Researcher: What surface does this minibinder cover on its target, a JAB domain-containing protein from Sulfolobaceae?

Target sequence: MDNLKEKCGIICNNTFYELKNISRTEYEFICDPSDFYTTVKGKCSDDIQAIVHTHEESCEPSYKDIMSMKIWNIPWIIISKKCIKSILYLNGSILELDIHSLLSQELYHSLMKLLQ

Starting binder: IRTRERLVESGEKFVDMIEGLSPEDKEALKKAGKEAVMASPEEKAEKVGELAKVGAELVRKYPSPNVKRDVKIFVAVIAGNVAILEN

Modeller: Its first and fourth helices lie across target loops and helices, covering a largely hydrophobic patch with polar and charged edges. The structures are computed, and every binding outcome is inferred from them rather than measured. Each variant is compared with the baseline, the best design so far.

Researcher: What does Arg2→Thr do to the starting binder?

Modeller: It is predicted to strengthen binding and enters the baseline. Neither residue makes steady target contact from this position in the opening loop, so contacts don't explain the gain.

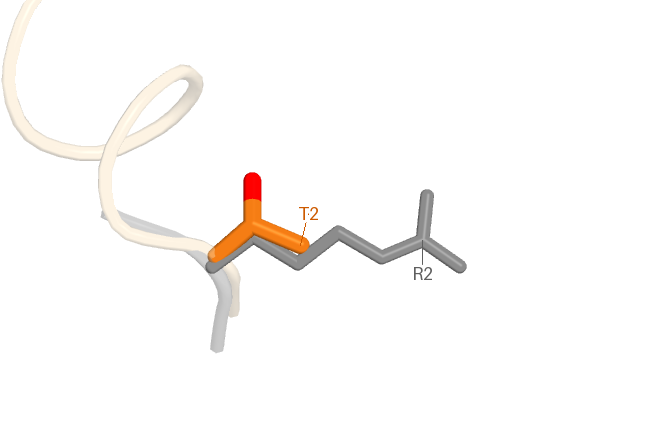
Arg2→Thr, with the old side chain gray and the new one orange; target residues, blue in close-ups, are too distant to appear here. Only one of the repeated predictions is pictured each time, with dashes for its possible hydrogen bonds; some don't hold up in repeat predictions, and the text doesn't count them.

Researcher: And Thr3→Ser + Met17→Glu, in helix 1?

Modeller: Predicted affinity falls, so both are dropped. Ser3 keeps the hydrogen bond to target Arg24's backbone and adds one to Glu28, but leaves Ser23. Met17 lies against target Ser34, Tyr37 and Thr38, whereas glutamate retains only Tyr37. Lost packing may matter, though neither edit is isolated.

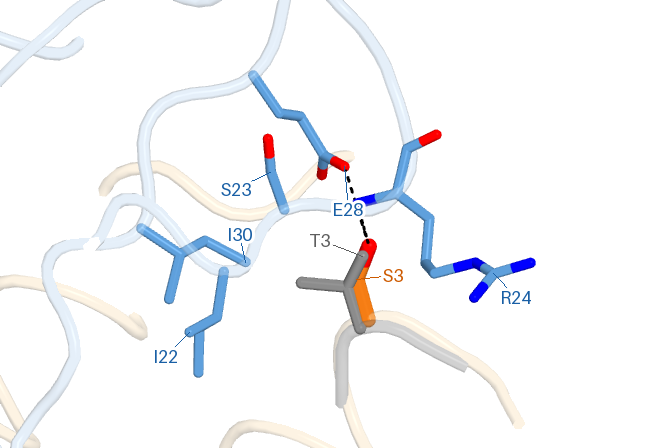
Thr3→Ser beside target Ser23, Arg24 and Glu28.

Researcher: How about Ser10→Thr, in the same helix?

Modeller: That is predicted to destabilize the complex, and serine stays. Serine hydrogen-bonds to target Asp32 and Ser34; threonine merely rests against Pro33, Ser34 and Tyr37. The binder shifts, losing contacts with target Arg24. The extra methyl group probably disrupts a snug polar fit.

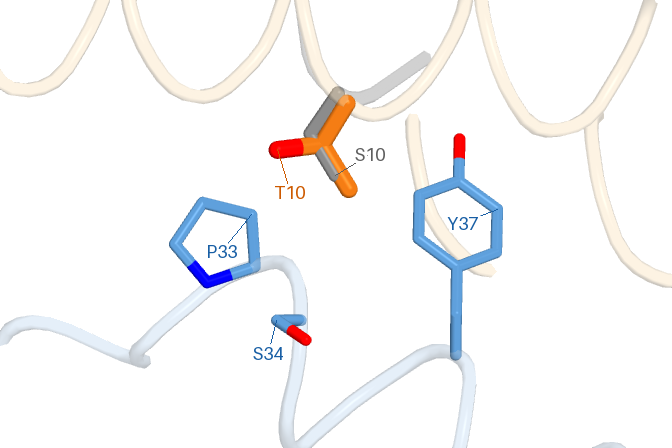
Ser10→Thr near target Pro33, Ser34 and Tyr37, with the old binder overlaid on the new pose.

Researcher: What happens with Ile84→Gln, in helix 4?

Modeller: Predicted affinity rises, and Gln84 is carried forward. Isoleucine touches target Phe29, Ile30 and Ser68. Glutamine stays against Phe29 and hydrogen-bonds to target Asp65, Ser68 and the Lys64 backbone. An amide seems better matched to this partly polar edge.

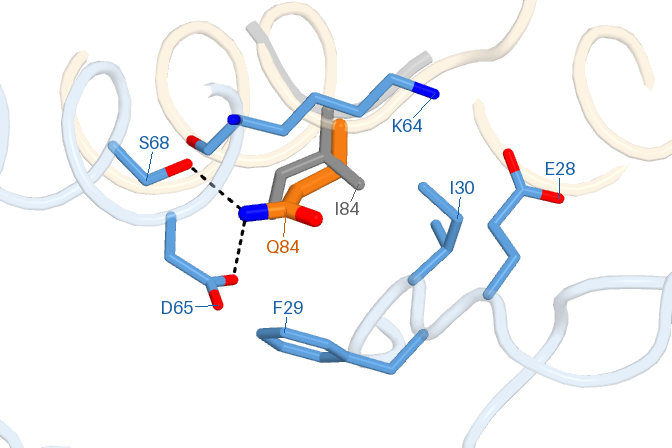
Ile84→Gln among target Phe29, Lys64, Asp65 and Ser68.

Researcher: And Val77→Met, midway along that helix?

Modeller: It is expected to reduce affinity, so valine remains. Methionine keeps valine's contacts with target Pro33, Phe36 and Trp72 and reaches Cys31, but binder Ile78 comes away from Pro33. The longer side chain may crowd the site.

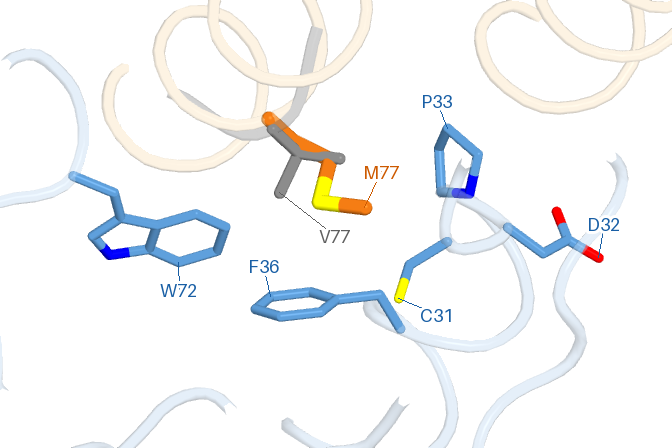
Val77→Met with target Cys31, Pro33, Phe36 and Trp72.

Researcher: What about Asn66→Gln + Ala76→Lys, also in helix 4?

Modeller: The pair is predicted to stabilize the complex and joins the baseline. Asn66 has no steady partner, and glutamine only grazes target Lys41. Lys76 keeps alanine's contact with target Trp72, adds a backbone hydrogen bond to it and reaches Ile71. Lysine's hydrocarbon stem may cover these nonpolar residues, but either edit could be responsible.

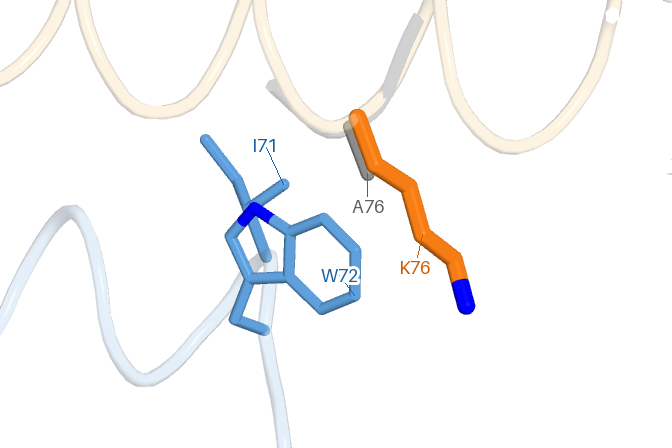
Ala76→Lys beside target Ile71 and Trp72.

Researcher: How does Thr2→Ser + Met38→Phe fare?

Modeller: Predicted affinity is about the same, and neither is kept. Ser2 gains only a faint contact with target Arg24, while position 38, in helix 2, has no lasting target contact with either side chain.

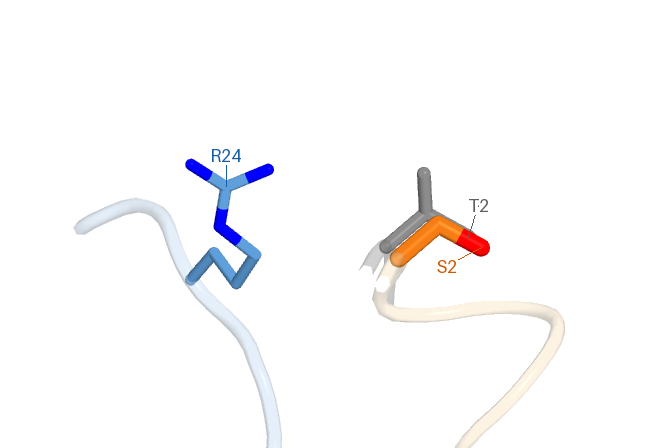
Thr2→Ser near target Arg24.

Researcher: And Ala79→Lys, in helix 4?

Modeller: Binding is predicted to hold level, so alanine stays. Both residues touch target Ile71, and the added length and charge find no new partner.

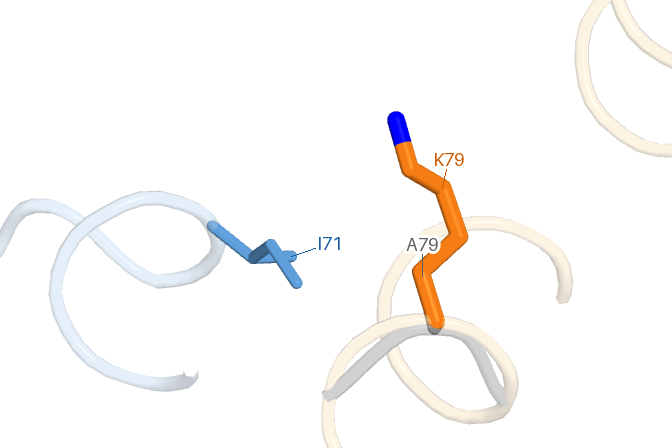
Ala79→Lys beside target Ile71.

Researcher: What comes of Arg6→Glu + Met17→Glu, in helix 1?

Modeller: Together they are predicted to weaken binding, and the baseline stands. Glu6 turns a like-charge pairing with target Arg24 into a salt bridge. However, Glu17 gives up methionine's packing against target Ser34, Tyr37 and Thr38, and binder Ser10 loses a hydrogen bond to Ser34. Both Glu17 variants do worse, which casts suspicion on that edit without isolating it.

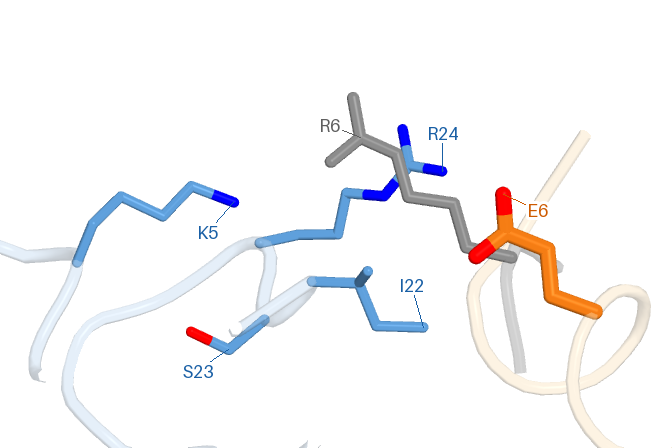
Arg6→Glu with target Ile22, Ser23 and Arg24.

Researcher: And Phe14→Ala + Met17→Trp, along the same helix?

Modeller: Predicted affinity falls sharply, so both are discarded. Phe14 spans target Pro33 and Tyr37, but alanine reaches only Pro33. Trp17 meets target Tyr37 and Thr38 but not Ser34, which again loses a hydrogen bond with binder Ser10. Bulk at 17 may be unable to replace the ring at 14, or may itself fit poorly.

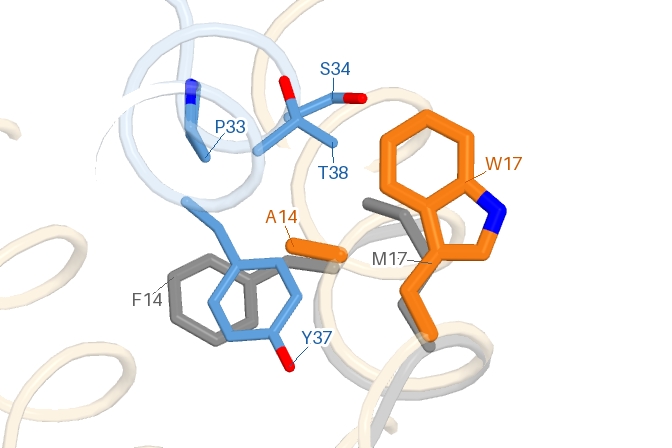
Phe14→Ala + Met17→Trp with target Pro33, Ser34, Tyr37 and Thr38.

Researcher: What about Ile73→Leu + Gly80→Tyr, in helix 4?

Modeller: This variant is expected to enhance affinity and becomes the baseline. Tyr80 preserves glycine's backbone hydrogen bond to target Ser68 and nestles among Phe29, Phe36, Trp72 and Trp76. Position 73 trades target Phe36 for Tyr37, Val40 and Trp72. Filling the aromatic pocket is a plausible cause, although the leucine may contribute too.

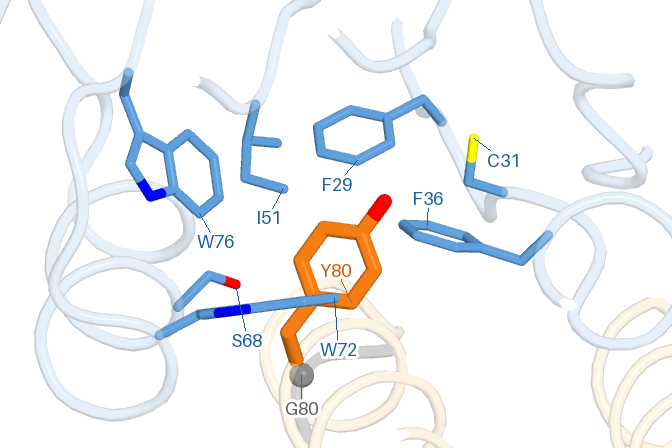
Gly80→Tyr among target Phe29, Phe36, Ser68, Trp72 and Trp76.

Researcher: How does Arg6→Glu + Tyr80→Phe compare?

Modeller: Predicted affinity hardly moves, and the baseline is retained. Glu6 again forms a salt bridge with target Arg24. Phe80 occupies the same pocket, touching target Cys31 instead of Phe29. Unless the edits offset each other, the ring seems to matter more than its hydroxyl.

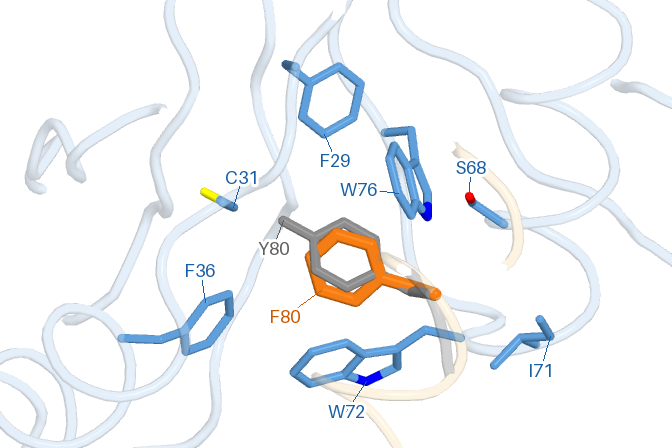
Tyr80→Phe among target Phe29, Cys31, Phe36, Trp72 and Trp76.

Researcher: And Arg6→Lys + Leu85→Gln?

Modeller: No clear change in binding is predicted, so neither is adopted. Lys6 keeps the hydrogen bond to target Ile22's backbone but withdraws from Arg24. In the binder's closing loop, Gln85 loses leucine's contact with target Ile30 and just brushes Lys64. New contacts between binder Thr3 and target Glu28 may compensate.

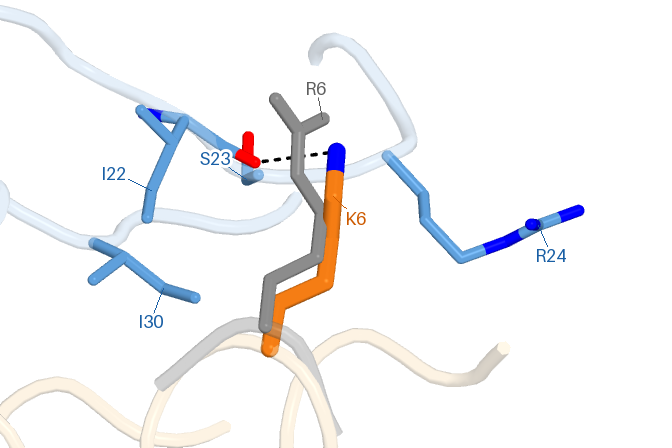
Arg6→Lys near target Ile22, Arg24 and Ile30.

Researcher: What does Ser10→Phe + Leu85→Glu do?

Modeller: It is predicted to destabilize the complex greatly and is set aside. Phe10 touches target Ile22, Asp32 and Pro33 but cannot make serine's hydrogen bonds. Glu85 leaves target Ile30 and brings negative charge near Glu28. Both could hurt, and the first echoes the loss with threonine.

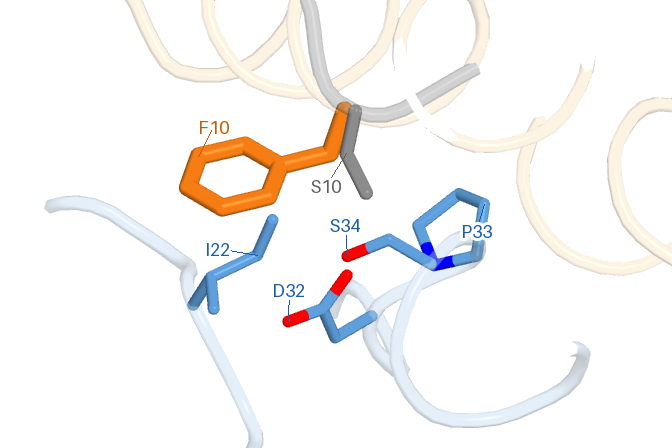
Ser10→Phe with target Ile22, Asp32, Pro33 and Ser34.

Researcher: And Ile1→Tyr, at the binder's tip?

Modeller: Predicted affinity is essentially unchanged, and isoleucine stays. Either residue hydrogen-bonds to target Arg24 through its own backbone, so the side chain probably matters little.

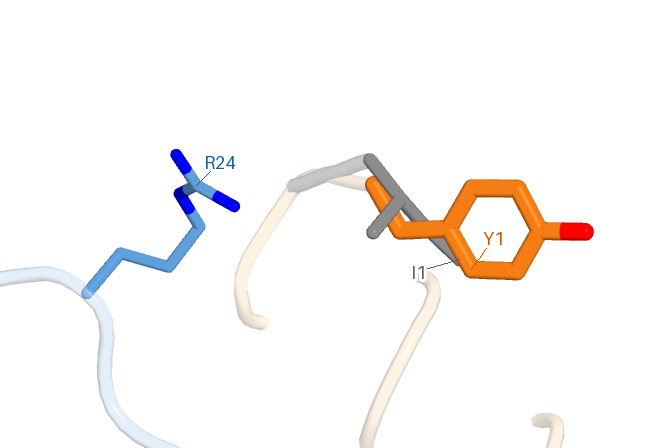
Ile1→Tyr beside target Arg24.

Researcher: How about Val77→Ser?

Modeller: The complex is predicted to be about as stable, leaving valine in place. Serine keeps target Phe36 but loses Pro33 and Trp72. Binder Phe14 and Leu73 now also reach Phe36, perhaps making up for the smaller residue.

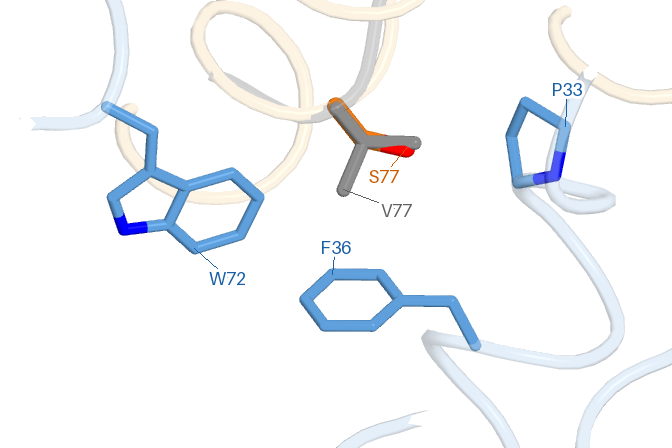
Val77→Ser with target Pro33, Phe36 and Trp72.

Researcher: And Ile18→Ser, in the loop after helix 1?

Modeller: Expected affinity stays similar, so the edit is not kept. Serine settles against target Tyr37, which isoleucine only skims, but binder Asp70 loses its hydrogen bond and packing with that tyrosine. The changes may cancel.

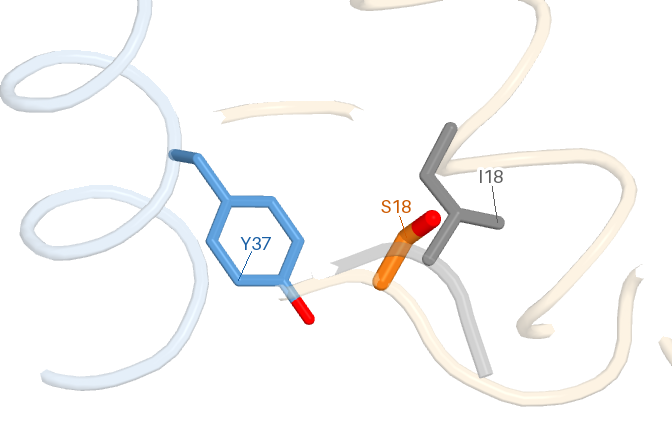
Ile18→Ser beside target Tyr37.

Researcher: What happens with Val77→Lys?

Modeller: It is predicted to weaken binding, and the baseline holds. Lysine gains target Cys31 and loses Trp72, bringing charge into nonpolar surroundings. Since uncharged methionine also does worse and polar serine is tolerated, length is the likelier shared problem.

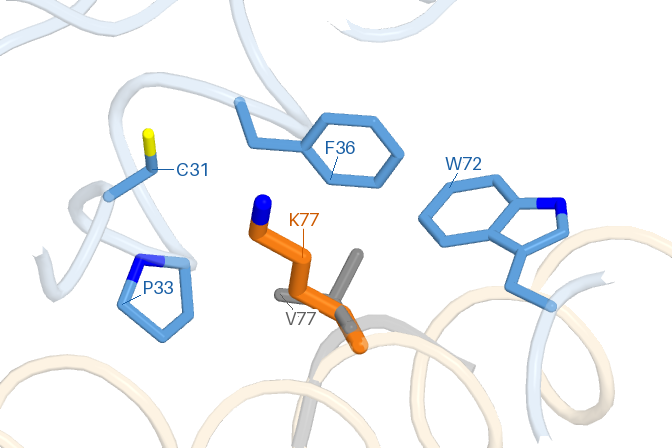
Val77→Lys with target Cys31, Pro33, Phe36 and Trp72.

Researcher: Which design ranks best overall?

Modeller: The one carrying Arg2→Thr + Asn66→Gln + Ile73→Leu + Ala76→Lys + Gly80→Tyr + Ile84→Gln. Its predicted affinity is far above the starting binder's, and its interface is modelled with confidence.

Final binder: ITTRERLVESGEKFVDMIEGLSPEDKEALKKAGKEAVMASPEEKAEKVGELAKVGAELVRKYPSPQVKRDVKLFVKVIAYNVAQLEN

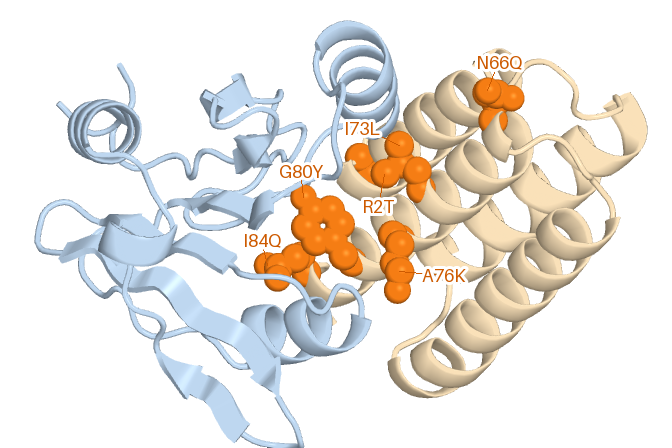
The final complex, with the target pale blue, the binder pale orange and side chains that differ from the start as orange spheres.

Researcher: So what does this target want from a binder?

Modeller: On helix 1, the predictions favor a small hydrogen-bonding serine at 10, facing target Asp32 and Ser34, and hydrophobic Phe14 and Met17 against target Tyr37. On helix 4, they favor an aromatic ring at 80 in the pocket of phenylalanines and tryptophans, together with leucine at 73, a compact residue at 77 and an amide at 84 for target Asp65 and Ser68. Binder Lys76 lies against target Trp72, and binder Asp70 pairs with target Lys41.

They disfavor larger residues at 10 and long ones at 77. Paired edits also caution, less certainly, against glutamate at 17 or 85, and against trading the ring at 14 for bulk at 17.